The target is glycine cleavage system H protein from a Bacillota bacterium.

Target sequence: MYPEELNYHKEHTWVKKEGNEALIGITKYAVEQLGEILFVEMPDEDDDIEKGEEFGVVESSKVASDLIAPISGELLEINEDVEDDPDLLSEAPYDSWIIKVKIEDEEEFESLLESKDYKAQLD

Starting nanobody, numbered sequentially along the chain: QVQLQESGGGLVQPGGSLRLSCAASGSDFSFDIMGWYRQAPGKQRELVAAIRSDGKTRYADSVKGRFTISRDNAKNTVYLQMNSLKPEDTAVYYCTAVDYSVREIYWGQGTQVTVSS

The predicted pose of the binder on its target:
Amino acid sequence: MYPEELNYHKEHTWVKKEGNEALIGITKYAVEQLGEILFVEMPDEDDDIEKGEEFGVVESSKVASDLIAPISGELLEINEDVEDDPDLLSEAPYDSWIIKVKIEDEEEFESLLESKDYKAQLD
Amino acid sequence: QVQLQESGGGLVQPGGSLRLSCAASGSDFSFDIMGWYRQAPGKQRELVAAIRSDGKTRYADSVKGRFTISRDNAKNTVYLQMNSLKPEDTAVYYCTAVDYSVREIYWGQGTQVTVSS
Repeated sequence: MYPEELNYHKEHTWVKKEGNEALIGITKYAVEQLGEILFVEMPDEDDDIEKGEEFGVVESSKVASDLIAPISGELLEINEDVEDDPDLLSEAPYDSWIIKVKIEDEEEFESLLESKDYKAQLD
Repeated sequence: QVQLQESGGGLVQPGGSLRLSCAASGSDFSFDIMGWYRQAPGKQRELVAAIRSDGKTRYADSVKGRFTISRDNAKNTVYLQMNSLKPEDTAVYYCTAVDYSVREIYWGQGTQVTVSS
């Protein structure tokens, strides 16, 4: 249940690399911990994204949780469909990217977890 | 102790309007999210609308363009203006308030809305 073609961060974000760009979303594990998602707070259009720092917030009926950037990059796009309909994150977390970035540091991408290693850390 | 009290429900003809109100007592602070859920007989409870303390809103697809949620933070009160009502909107409507600092969601007792000829 954790696609092998994706890379993962310990704070439960995933990365799909597309050339020098990447899509970023949250894992099924994160969705399960959050419960019913009510709002997603997106970064501002011109914000820079820095690895390990918050880029947004997910608010559920239980908790507000920071979205932690798995890699650094220039913000290219937010997914307005997810902003308008946060249920997409629960329905299809791996199809529901939140932001798209231009990759700034390839070494950060190379340090991300593969599916097997991410799954092993969920204990 | 936080208590939520709904009002404004009732019987209305299709195409009609109702305005629901819900006041929270027992708290001097604004809640992070206030909202409305509904449950029709034999169906699961579903989100109708939610509103953050800063005024950002979310609506279920089935009510977009017909319902408007608003809140008055000073009164700890949330409102639901329901226009162009349809028989499918018939349900018990529950007010909710979310307080992340204590990880609590509070529920009202519900108010019946019936849309019928």

All structures and binding effects described here are computed, and none is measured.

## Mutant 1: A50S

Scoring A50S suggests much poorer binding to the target. In the parent sequence, the best design so far, CDR2 residue Ala50 rests against the target's Phe39. The serine mutant cannot be placed reliably on the target. A hydroxyl needs a hydrogen-bond partner, so burying one beside an aromatic ring may be costly.

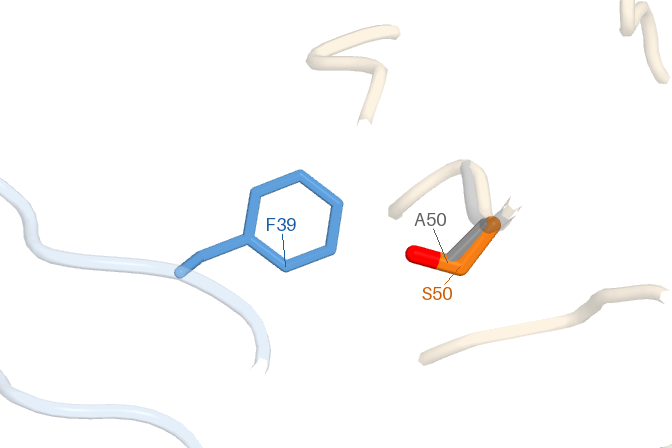
A50S near target Phe39, overlaid on the parent's pose, with the old side chain gray, the new one orange and target residues blue. The close-ups each come from a single predicted structure, whose polar contacts are dashed; the discussion ignores those that don't recur across predictions.

## Mutant 2: I51Y

I51Y in the binder leaves predicted binding about as it is. Ile51, in CDR2, only grazes target Phe39, and tyrosine makes no lasting contact, so little seems to be at stake. The parent keeps isoleucine.

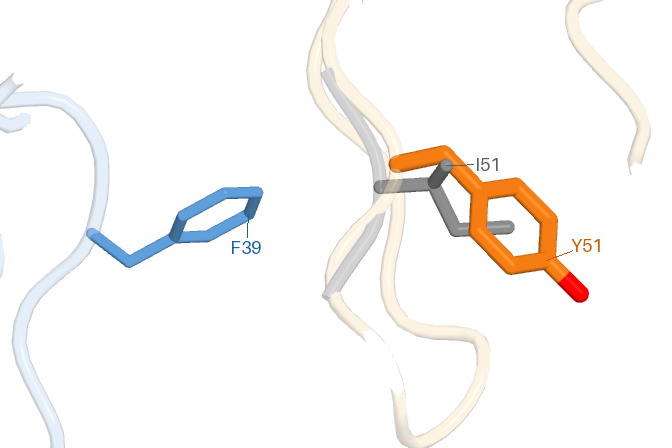
I51Y beside target Phe39.

## Mutant 3: R58E

With R58E, the binder is predicted to bind far less tightly. CDR2's Arg58 hydrogen-bonds to the backbone of target Ile37 and Leu38, lies against Leu38, Phe39 and Pro86, and forms a salt bridge with Asp87. The mutant has no dependable binding mode. Glutamate cannot donate those hydrogen bonds and is probably repelled by Asp87 and its acidic neighbours.

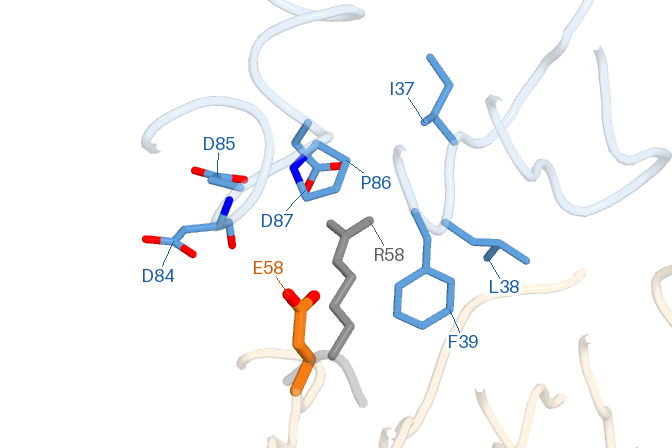
R58E with target Ile37 to Phe39 and Asp84 to Asp87.

## Mutant 4: I105T

When I105T is introduced into the parent sequence, predicted binding improves. Ile105, in CDR3, only brushes Ser61 in a target loop, whereas threonine hydrogen-bonds to its backbone. Meanwhile, binder Arg58 stops leaning on target Leu38. The new bond may contribute, though shedding hydrophobic bulk could also matter. Thr105 is carried forward.

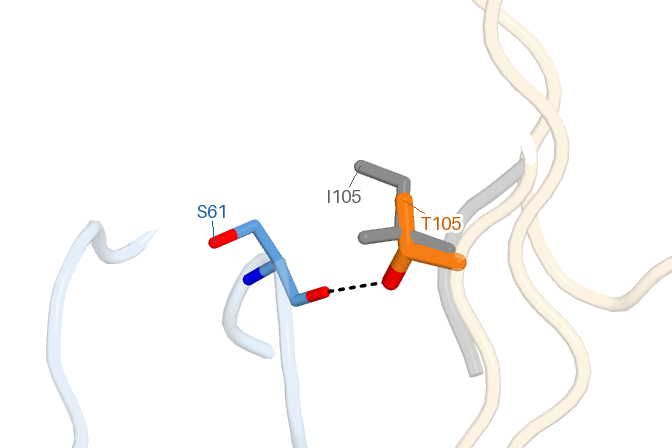
I105T beside target Ser61.

## Mutant 5: T57Q

T57Q seems not to matter for computed binding. Threonine and glutamine at this CDR2 position both only skim target Phe39, so the longer side chain finds no new partner. Binder Arg103 picks up a contact with target Val63, without evident benefit. Thr57 stays.

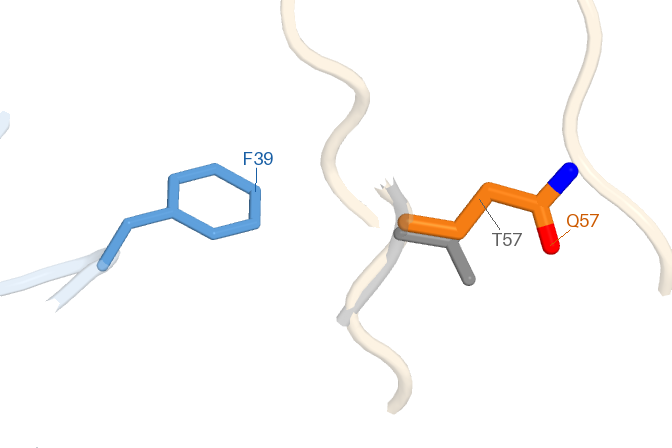
T57Q near target Phe39.

## Mutant 6: V98I

Against the target, V98I makes for a better binder in the prediction. CDR3's Val98 hardly reaches target Ser61, while isoleucine sits firmly against it. The extra carbon probably closes a small gap while preserving the branched, nonpolar character. Ile98 joins Thr105 in the parent sequence.

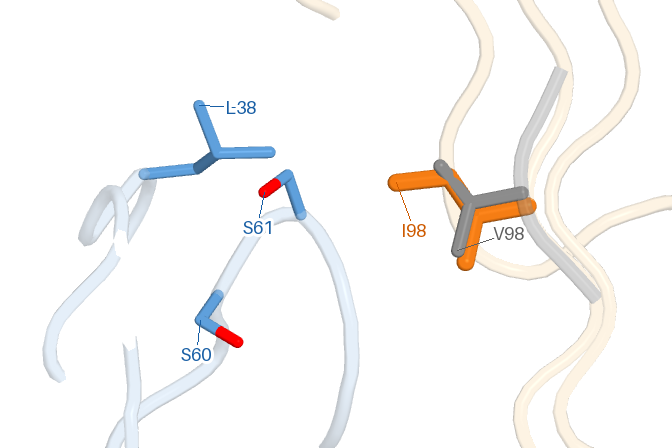
V98I with target Leu38, Ser60 and Ser61.

## Mutant 7: R58K

Scoring R58K suggests essentially unchanged binding. Lysine preserves the salt bridge to target Asp87, the hydrogen bond to the Ile37 backbone and the contact with Phe39. It gives up the Leu38 backbone bond and the Pro86 contact, but nestles against Leu38. Set beside R58E, this suggests that a long, positive side chain matters more than arginine's exact shape. The parent retains Arg58.

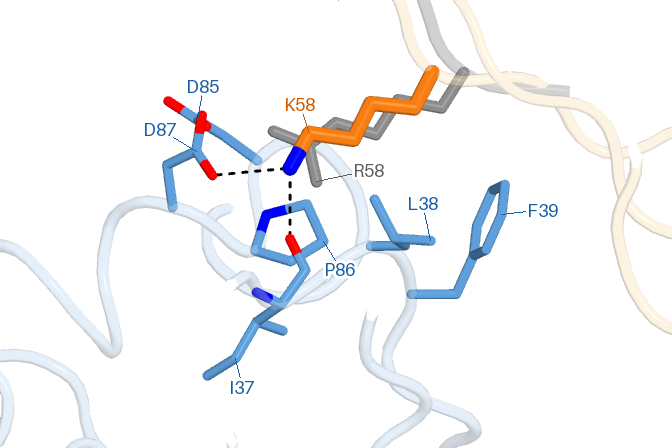
R58K with target Ile37 to Phe39 and Asp85 to Asp87.

## Mutant 8: Y100T

Y100T in the binder greatly weakens predicted binding. CDR3's Tyr100 spreads across target Glu59, Lys62, Val63 and Ala64 and hydrogen-bonds to the Ser60 backbone. Threonine reaches only Ala64.

Elsewhere, binder Ile33 leaves target Leu38, and framework Tyr37 loses both its hydrogen bond and its packing with target Glu36, which binder Leu47 now touches. The large ring therefore seems to help seat the whole nanobody.

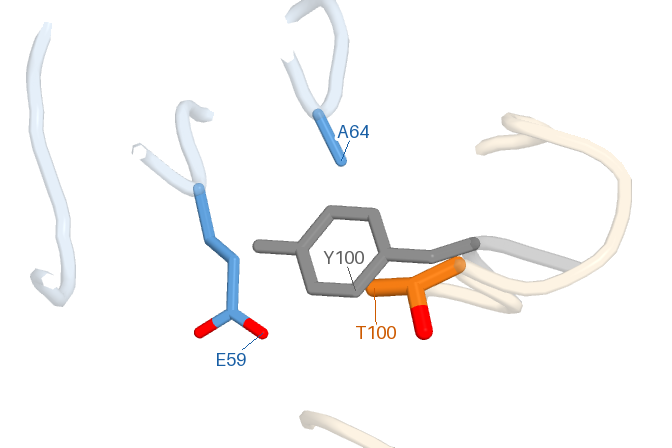
Y100T with target Glu59 and Ala64, the parent overlaid on the mutant's pose.

## Mutant 9: T105Q

With T105Q, the binder is predicted to bind about as tightly. Glutamine loses the hydrogen bond to target Ser61 and only grazes that residue. Binder Arg52 gains packing against target Glu59, while binder Leu47 leaves target Leu38. Either these shifts compensate or the bond is worth little. Thr105 remains.

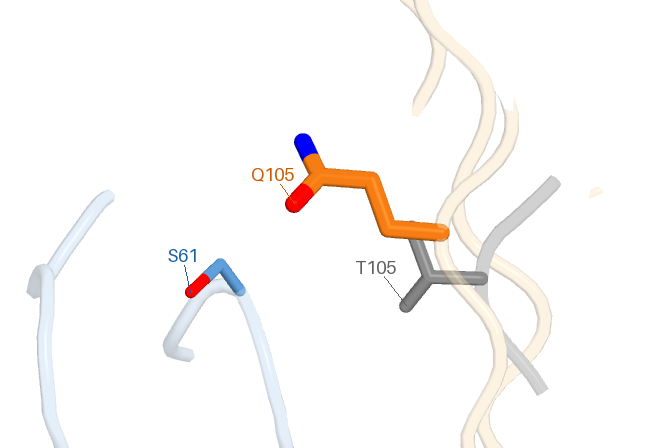
T105Q beside target Ser61.

## Mutant 10: I51H/R58I/Y100F

When I51H/R58I/Y100F enters the parent sequence, predicted binding declines sharply. No trustworthy complex emerges. Isoleucine at 58 can neither pair with target Asp87 nor donate side-chain hydrogen bonds, and phenylalanine at 100 keeps the ring but lacks the hydroxyl. Position 51 tolerated tyrosine, so the other swaps are likelier causes, but their effects cannot be separated.

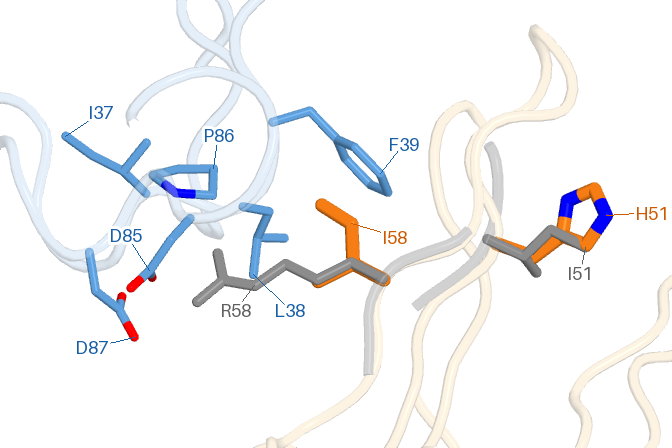
R58I and I51H overlaid on the parent's pose, with target Ile37 to Phe39 and Asp85 to Asp87.

## Mutant 11: R58D/I98Y/Y100I

R58D/I98Y/Y100I seems to hurt computed binding badly. Again the binder finds no convincing placement. Aspartate would bring negative charge toward target Asp87, tyrosine might crowd Ser61, and isoleucine at 100 lacks the ring's breadth. The swaps at 58 and 100 resemble earlier damaging ones, so we learn little about Tyr98 itself.

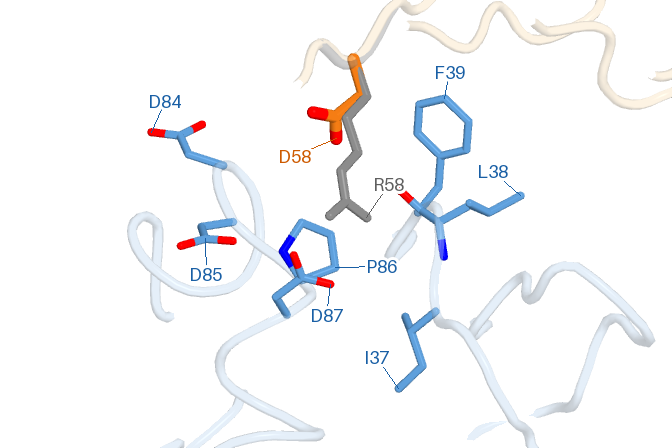
R58D overlaid on the parent's pose, with target Ile37 to Phe39 and Asp84 to Asp87.

## Mutant 12: S53R/R58K/R103E

Against the target, S53R/R58K/R103E makes for a better predicted binder. CDR2 position 53 has no persistent contact as serine or arginine. Lys58 holds target Ile37, Leu38, Phe39 and Asp87 as it did in mutant 7. In CDR3, Glu103 settles against target Val63, where the current parent's Arg103 has no stable contact. Binder Leu47 loses target Leu38.

R58K alone was neutral, which points to the other swaps or to the combination. Arg53 might attract this acidic target from a distance, but the contacts do not settle the cause. All three swaps are carried forward.

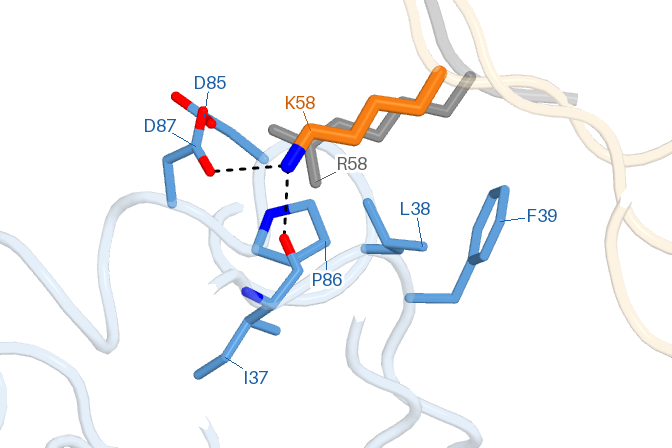
R58K with target Ile37 to Phe39 and Asp85 to Asp87.

## Mutant 13: Y100R

Scoring Y100R suggests much poorer binding. Arginine hydrogen-bonds to the backbone of target Ser60 and Val63 and lies along Val63 and Ala64, but loses Glu59 and Lys62. Binder Tyr37 also stops packing against target Glu36, binder Arg52 loses its salt bridge to Glu41, and binder Glu103 leaves Val63. Length and hydrogen bonding apparently cannot replace tyrosine's rigid, flat surface.

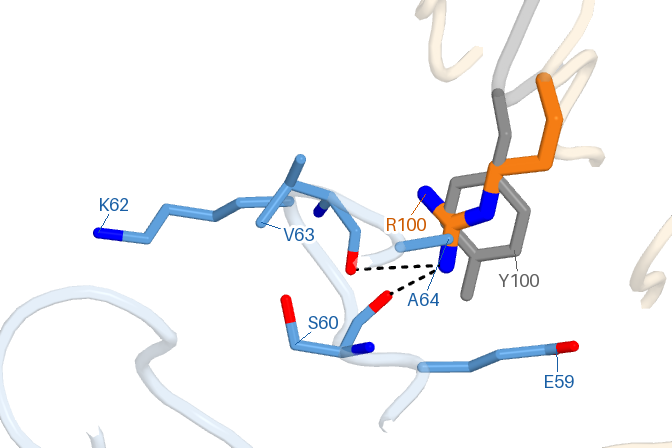
Y100R with target Glu59, Ser60, Lys62, Val63 and Ala64.

## Mutant 14: T105V

T105V in the binder leaves predicted binding much the same. Valine has threonine's shape without the hydroxyl, and only brushes target Ser61 and Lys62. The salt bridge from binder Arg52 to target Glu41 also disappears, as does binder Glu103's contact with Val63.

Since both valine and glutamine are tolerated, the Ser61 hydrogen bond looks dispensable, and the contacts do not fully explain the gain from I105T. The parent keeps Thr105.

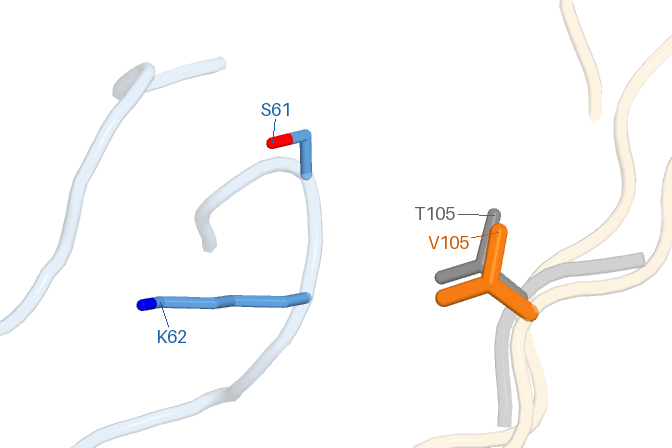
T105V with target Ser61 and Lys62.

## Mutant 15: I33F/R52G/I98K

With I33F/R52G/I98K, the binder is predicted to bind far less tightly. CDR1's Ile33 rests on target Phe39, whereas phenylalanine meets Leu38 and Ser61 instead. CDR2's Arg52 covers Phe39 and forms salt bridges with Glu41 and Glu59, while glycine keeps only a glancing touch on Phe39. Lys98 trades Ser61 for packing and a backbone hydrogen bond with target Lys62.

Binder Ala50 and Lys58 also lose Phe39, and Glu103 loses Val63. Uncovering Phe39 and removing the salt bridges plausibly explain the drop, though no swap is isolated.

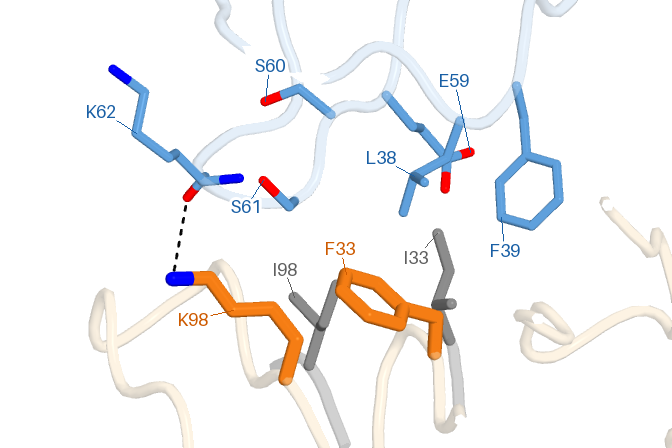
I33F and I98K with target Leu38, Phe39 and Glu59 to Lys62.

## Mutant 16: A50F/R52F/Y100M

When A50F/R52F/Y100M is introduced, predicted binding falls steeply. The complex has no reliable arrangement. Phenylalanine at 50 may be too large for the space beside target Phe39, phenylalanine at 52 cannot form salt bridges, and methionine at 100 lacks both ring and hydroxyl. Any of these could contribute.

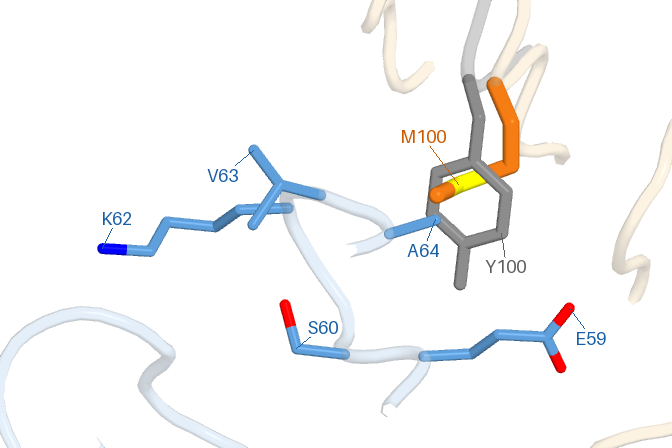
Y100M overlaid on the parent's pose, with target Glu59, Ser60 and Lys62 to Ala64.

## Mutant 17: K58G/Y100T/E103S

K58G/Y100T/E103S seems to hurt computed binding severely. No credible docked structure results. Glycine removes the side chain that reaches target Asp87, and serine shortens the one touching Val63. Y100T was very damaging alone in an earlier parent and may suffice to explain this loss.

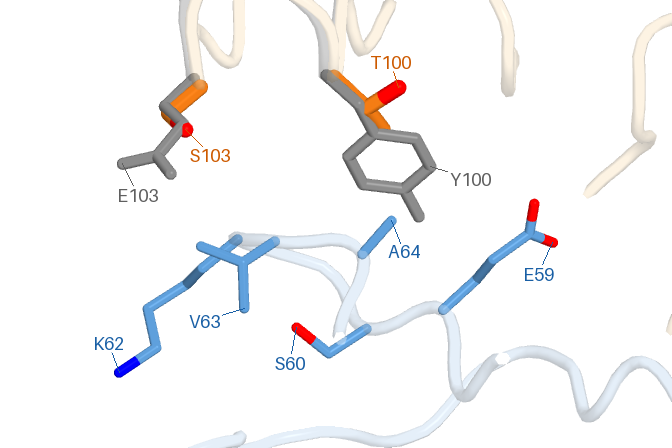
Y100T and E103S overlaid on the parent's pose, with target Glu59, Ser60 and Lys62 to Ala64.

## What the target wants

The best design is mutant 12, which differs from the start by S53R/R58K/V98I/R103E/I105T. Its interface is modelled with confidence, and its predicted binding is far better than the starting nanobody's.

Final sequence: QVQLQESGGGLVQPGGSLRLSCAASGSDFSFDIMGWYRQAPGKQRELVAAIRRDGKTKYADSVKGRFTISRDNAKNTVYLQMNSLKPEDTAVYYCTAIDYSVEETYWGQGTQVTVSS

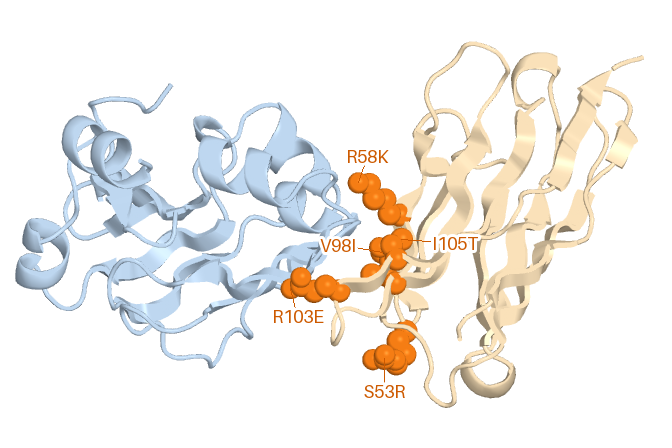
The final complex, with the target pale blue, the binder pale orange and side chains that differ from the start as orange spheres.

The predictions favor enclosing target Phe39 with binder Ile33, a small nonpolar Ala50, and the stems of Arg52, Lys56 and Lys58. Around it, they favor long, positive side chains facing the target's acids: arginine or lysine at 58 for Asp87, and Arg52 for Glu41 and Glu59, although Arg52 is never tested alone. Framework Tyr37 adds a hydrogen bond to target Glu36.

Along the target's stretch from Glu59 to Ala64, they favor tyrosine at binder position 100 and isoleucine over valine at 98. Threonine beats isoleucine at 105, with glutamine and valine about as good as threonine. Arg53 and Glu103 are supported only in combination, while positions 51 and 57 tolerate the single swaps tried.

The predictions argue against a hydroxyl at 50, negative charge at 58, changes that uncover target Phe39, and replacing Tyr100, since every mutant lacking it fares far worse.